Interviewer: What surface does this antibody Fv cover on its target, a TonB C-terminal domain-containing protein from Candidatus Desantisbacteria?

The target sequence is: MGEAGGKGMTEQAEEEIIADVSDLDSPIRVIKYIGVECPFLSYKGMKGLILLKILIDGDGNPVRIEIIRNDLEQFPSFSENAIKAVRKWQFSKPMINNSPVCVWYILPIRFKG

The starting design is: VH: EVQLVQSGAEVKKPGSSVKVSCKASGGTLNNYPASWVRQAPGQGLEWMGGILIVLDLVNYAQKFQGRVTITADESTSTAYMELSSLRSEDTAVYYCARGLDPLASSFAGLDSWGQGTLVTVSS VL: NFMLTQPHSVSESPGKTVTISCTRSSGNIGSHRLYWYQQRPGSAPTTVIYRRNKRASGVPDRFSGSIDSSSNSASLTISGLKTEDEADYYCQSIDKSLKSMVFGGGTKLTVL

Designer: The heavy chain covers hydrophobic strand residues, including the target's L49, L51 and I106, while the light chain meets its polar S22 and D23. Numbering is sequential along each chain. All structures and binding effects here are computed predictions, not laboratory measurements.

Interviewer: Would ordering heavy-chain N31->D + light-chain R33->N give me a better binder?

Designer: Yes, a far better one is predicted, and it becomes the reference. Heavy-chain D31 forms a salt bridge with target R110, where asparagine had no stable partner. Light-chain N33 gives up arginine's salt bridge to target D23 but hydrogen-bonds to the backbone of S22, D23 and L24. Both changes look favorable, and neither can be credited alone.

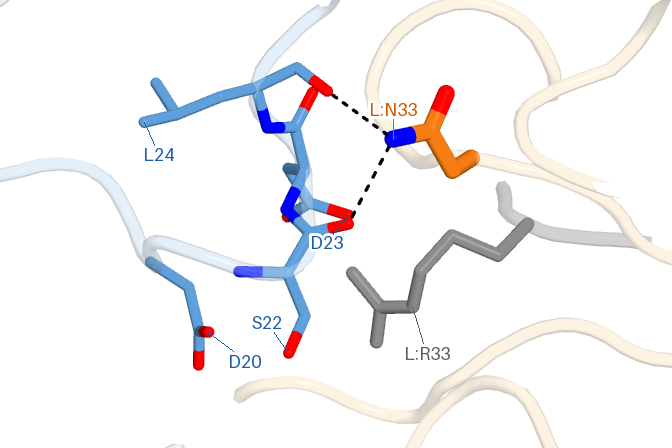
Light-chain R33->N beside target D20, S22, D23 and L24, with the old side chain gray, the new one orange and target residues blue. These views use one predicted model apiece and draw its polar contacts as dashes; a bond that most other predictions lack is treated as absent in the text.

Interviewer: Would heavy-chain S106->R + light-chain R51->W be a step backward?

Designer: Yes, predicted binding worsens sharply. Heavy-chain R106 loses serine's hydrogen bonds to target D20 and S22. Light-chain W51 spreads across target S22, L24, S26 and P27 but drops a hydrogen bond to the L24 backbone. The binder shifts, perhaps to accommodate the bulk, and either mutation could be responsible.

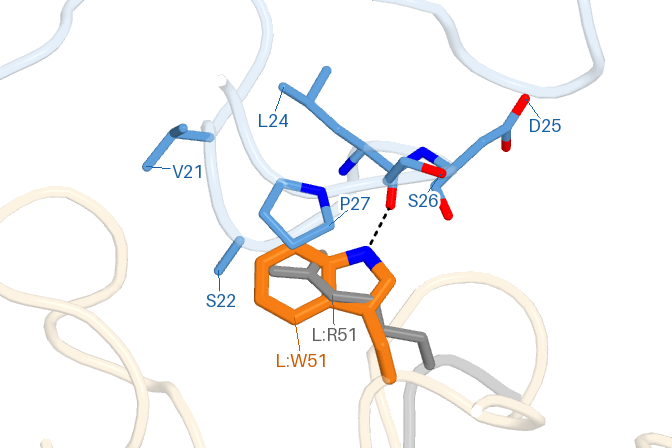
Light-chain R51->W near target S22, L24, S26 and P27.

Interviewer: Suppose heavy-chain L103->M + heavy-chain S106->L were introduced. What would happen to binding?

Designer: It is expected to weaken. Methionine preserves the contacts with target L51, I106 and P108, whereas leucine cannot make serine's hydrogen bonds to target D20 and S22. That points toward the missing hydroxyl, though no variant isolates it.

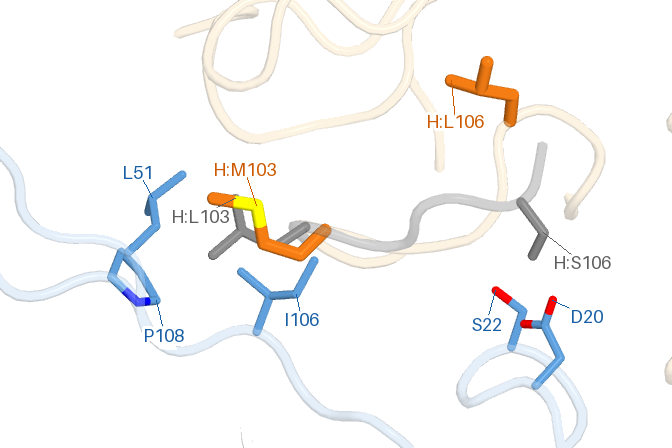
Heavy-chain L103->M + heavy-chain S106->L with target D20, S22, L51, I106 and P108.

Interviewer: Does the antibody bind better with heavy-chain L103->V?

Designer: No, worse in the prediction. Valine still meets target I106 and P108 but no longer L51, suggesting it is too short to span this hydrophobic patch.

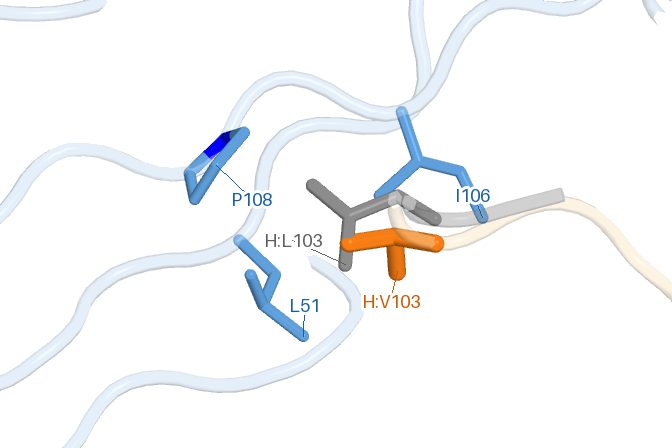
Heavy-chain L103->V with target L51, I106 and P108.

Interviewer: Give me a call on light-chain G30->Q: keep, cut, or indifferent?

Designer: Indifferent; computed binding is flat, so the reference stands. Glycine's backbone hydrogen bond to target N97 disappears, and glutamine only grazes I96 and N97. That bond seems dispensable.

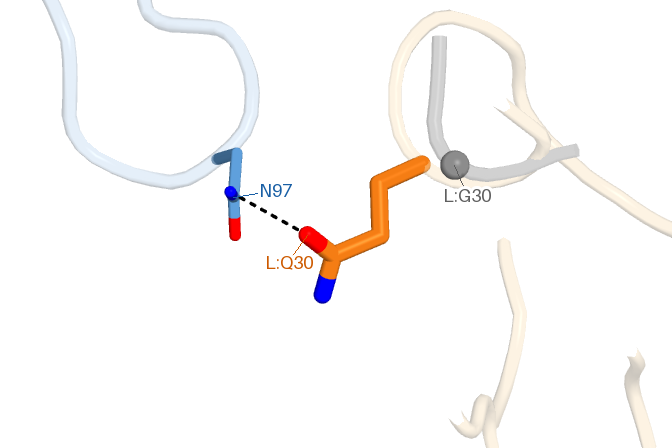
Light-chain G30->Q beside target N97.

Interviewer: Would I get a better binder by ordering heavy-chain S105->T?

Designer: Yes, this variant is predicted to be better and becomes the reference. Serine had no lasting contact, while threonine brushes target I106. Its extra methyl may fill a little space beside the hydrophobic patch, but so faint a contact hardly explains the gain.

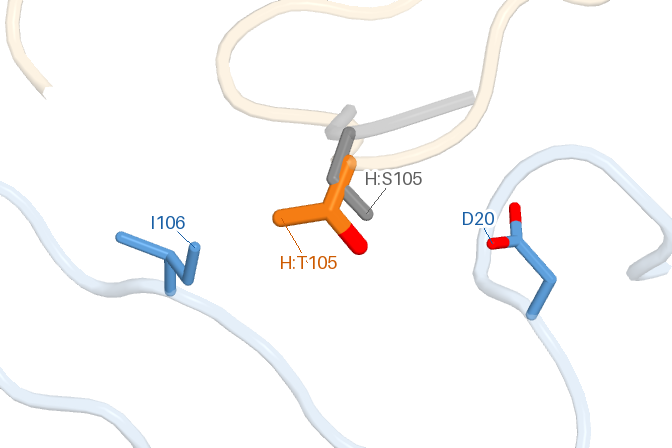
Heavy-chain S105->T near target D20 and I106.

Interviewer: Would heavy-chain L103->F + light-chain S97->R set the binder back?

Designer: No, the prediction is more like standing still, and neither is carried forward. Phenylalanine covers target L51, I106 and P108 as leucine does, so an aromatic ring appears tolerated. Light-chain position 97 has no stable contact either way.

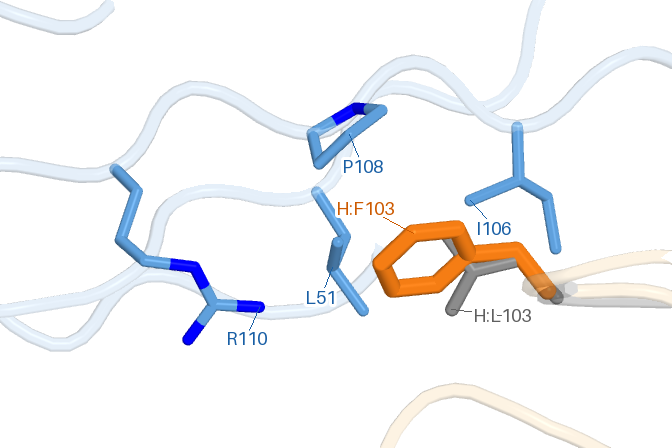
Heavy-chain L103->F with target L51, I106, P108 and R110.

Interviewer: Suppose light-chain H32->Y went in. What then?

Designer: Little change in binding is expected. Histidine rests against target D23 and hydrogen-bonds to it; tyrosine does neither. New hydrogen bonds elsewhere, including from heavy-chain T105 to target D20, may compensate. The reference keeps histidine.

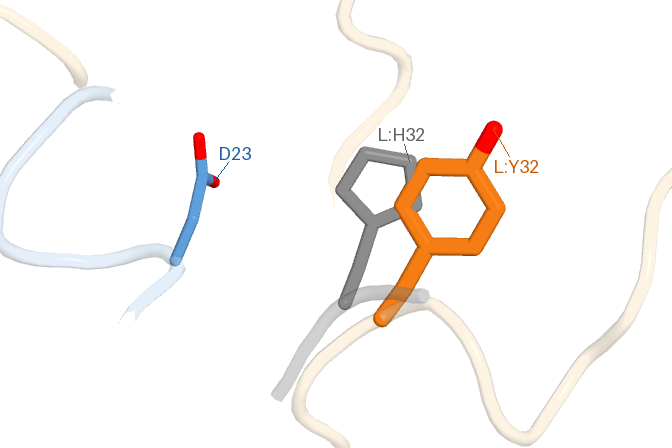
Light-chain H32->Y beside target D23.

Interviewer: Is the target bound better with heavy-chain L103->I?

Designer: No, modelled binding is far worse. Like valine, isoleucine retains target I106 and P108 but loses L51. Since it is the same size as leucine, shape probably matters: both replacements branch next to the backbone. The contacts don't explain why isoleucine costs more than valine.

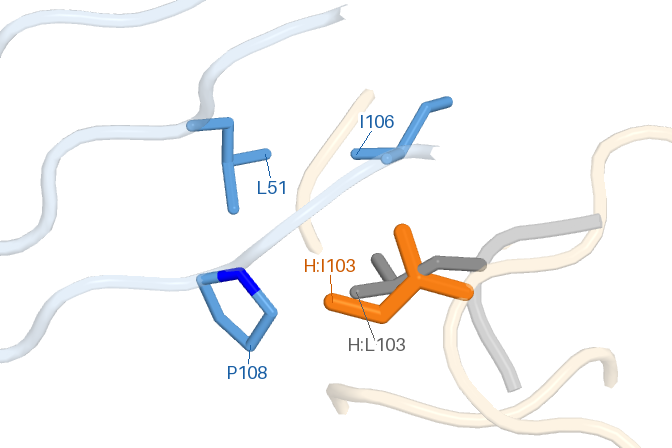
Heavy-chain L103->I with target L51, I106 and P108.

Interviewer: Keep, cut, or indifferent on light-chain S31->G?

Designer: Indifferent; predicted binding is level, and serine stays. Either residue only skims target D23, I96 and N97, so the side chain probably contributes little.

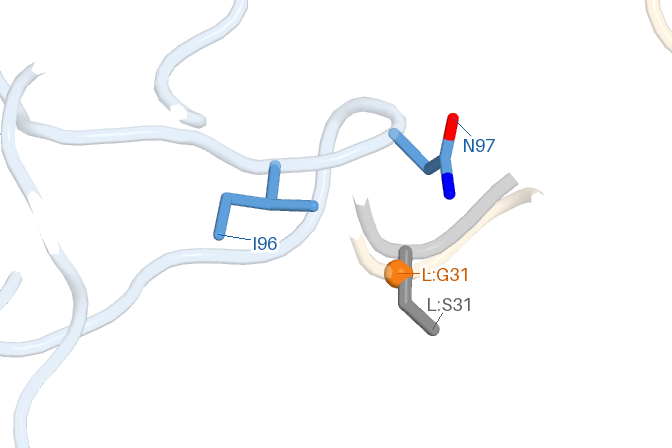
Light-chain S31->G near target I96 and N97.

Interviewer: Would ordering heavy-chain L55->Y improve on what I have now?

Designer: No, a much worse binder is predicted. Tyrosine keeps leucine's contacts with target L51 and I68 and adds I106, but neighboring heavy-chain V54 comes off target L49. The larger, more polar ring may disturb a close fit, even as it touches more residues.

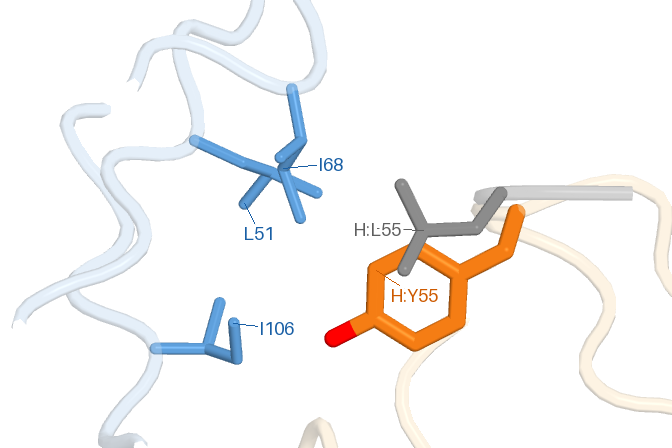
Heavy-chain L55->Y with target L51, I68 and I106.

Interviewer: Would light-chain I94->R be a step backward?

Designer: No, it is a predicted step forward and the new reference. Isoleucine scarcely reached target D23. Arginine forms a salt bridge with it, hydrogen-bonds to S22 and lies against D20. A long, positive side chain plausibly suits this acidic stretch, even though light-chain N33 loses its hold on target D23.

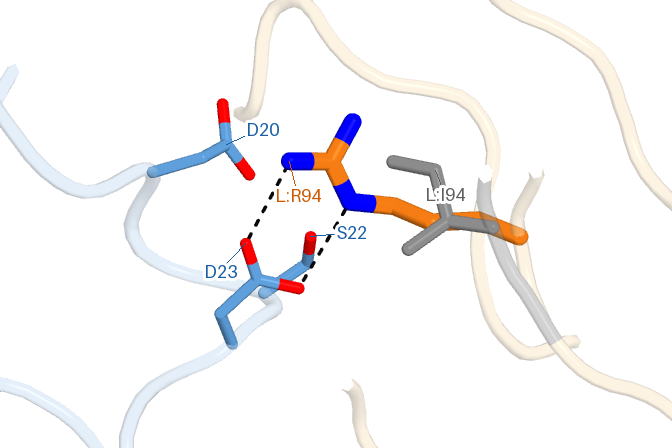
Light-chain I94->R with target D20, S22 and D23.

Interviewer: What would happen if light-chain G30->T were introduced?

Designer: Computed binding hardly moves, so glycine remains. The hydrogen bond to target N97 comes from the binder's backbone, and threonine preserves it without adding a contact.

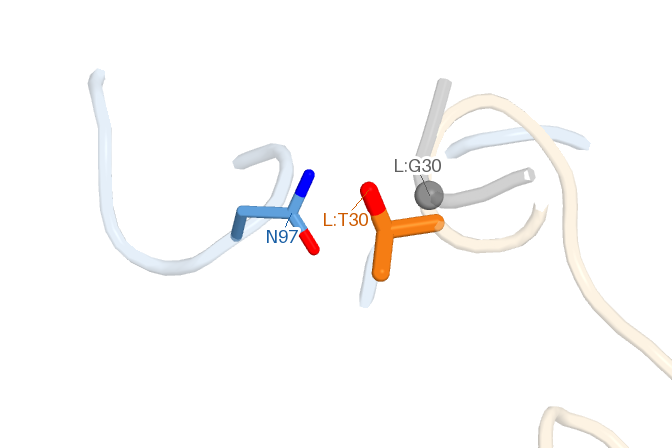
Light-chain G30->T beside target N97.

Interviewer: Does it bind better with light-chain H32->T?

Designer: No, it is predicted to be about the same, and the reference holds. Threonine loses histidine's hydrogen bond and most of its contact with target D23, while light-chain K96 gains a salt bridge there. As with tyrosine, other contacts may make up the difference.

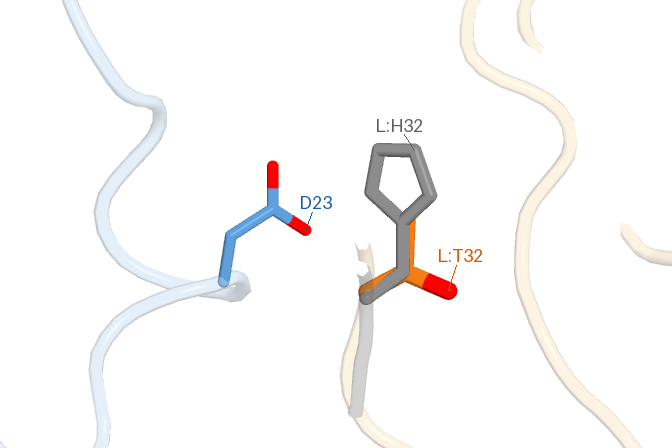
Light-chain H32->T beside target D23.

Interviewer: Your call on light-chain K96->Q: keep, cut, or indifferent?

Designer: Indifferent; modelled binding is flat, and lysine stays. Glutamine drops the hydrogen bond to the backbone of target E15. This lysine switches partners between variants, which suggests it is no firm anchor.

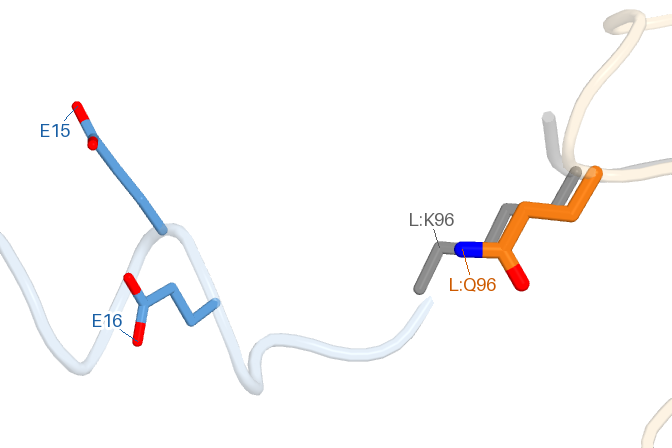
Light-chain K96->Q near target E15 and E16.

Interviewer: Would ordering light-chain N33->F + light-chain K99->N give me a better binder?

Designer: No, a worse one is expected. Phenylalanine leans on target S22 and D23, but its ring cannot replace asparagine's hydrogen bonds to the S22 and L24 backbone. Light-chain N99 loses lysine's salt bridge with target E15, and light-chain H32 lets go of target D23. The loss cannot be assigned to either mutation alone.

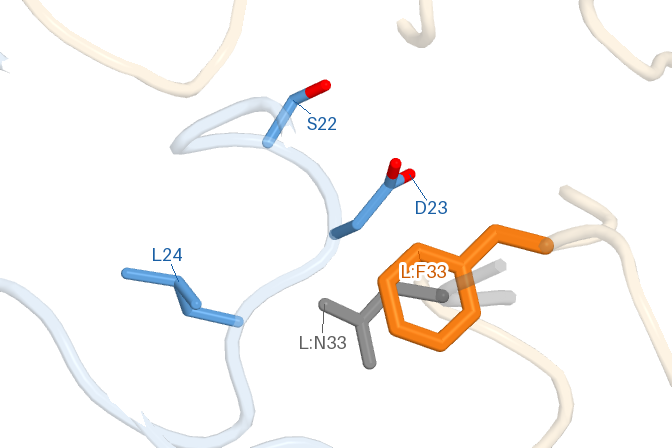
Light-chain N33->F with target S22, D23 and L24.

Interviewer: Which variant is best overall?

Designer: The one carrying heavy-chain N31->D + heavy-chain S105->T + light-chain R33->N + light-chain I94->R. It is predicted to bind far better than the start, with a confidently modelled interface.

Its sequence is: VH: EVQLVQSGAEVKKPGSSVKVSCKASGGTLNDYPASWVRQAPGQGLEWMGGILIVLDLVNYAQKFQGRVTITADESTSTAYMELSSLRSEDTAVYYCARGLDPLATSFAGLDSWGQGTLVTVSS VL: NFMLTQPHSVSESPGKTVTISCTRSSGNIGSHNLYWYQQRPGSAPTTVIYRRNKRASGVPDRFSGSIDSSSNSASLTISGLKTEDEADYYCQSRDKSLKSMVFGGGTKLTVL

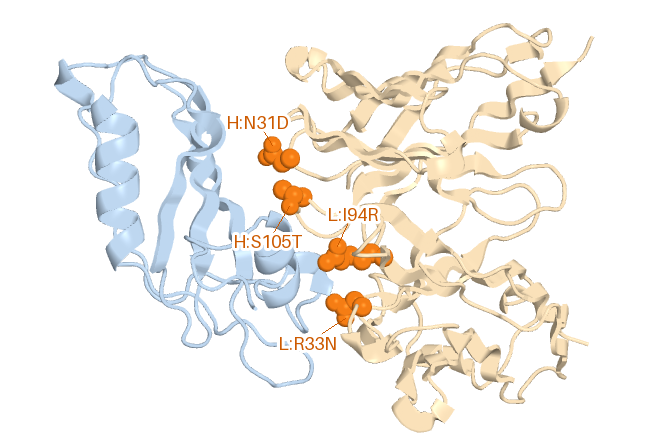
The whole final complex, with the target pale blue, the binder pale orange and side chains that differ from the start as orange spheres.

Interviewer: So what does this target want from a binder?

Designer: On the strands, the predictions favor closely fitting hydrophobic side chains: heavy-chain V54 and L55 over target L49, L51 and I68, and heavy-chain L103 across target L51, I106 and P108. Acidic residues flank them, with heavy-chain D31 and E74 pairing with target R110 and R69, respectively. Threonine is preferred to serine at heavy-chain 105.

Along target D20 to L24, they favor hydrogen bonding and well-placed positive charge: small, polar heavy-chain S106 and light-chain N33, with light-chain R51 reaching the target's backbone and light-chain R94 its D23. Light-chain positions 30, 31, 32 and 96 tolerate the mutations tried, without benefit.

The predictions argue against valine or isoleucine at heavy-chain 103 and tyrosine at heavy-chain 55. Less certainly, because those mutations come in pairs, they also discourage trading the polar contacts at heavy-chain 106 or light-chain 33 and 51 for bulk, or giving up the salt bridge from light-chain K99 to target E15.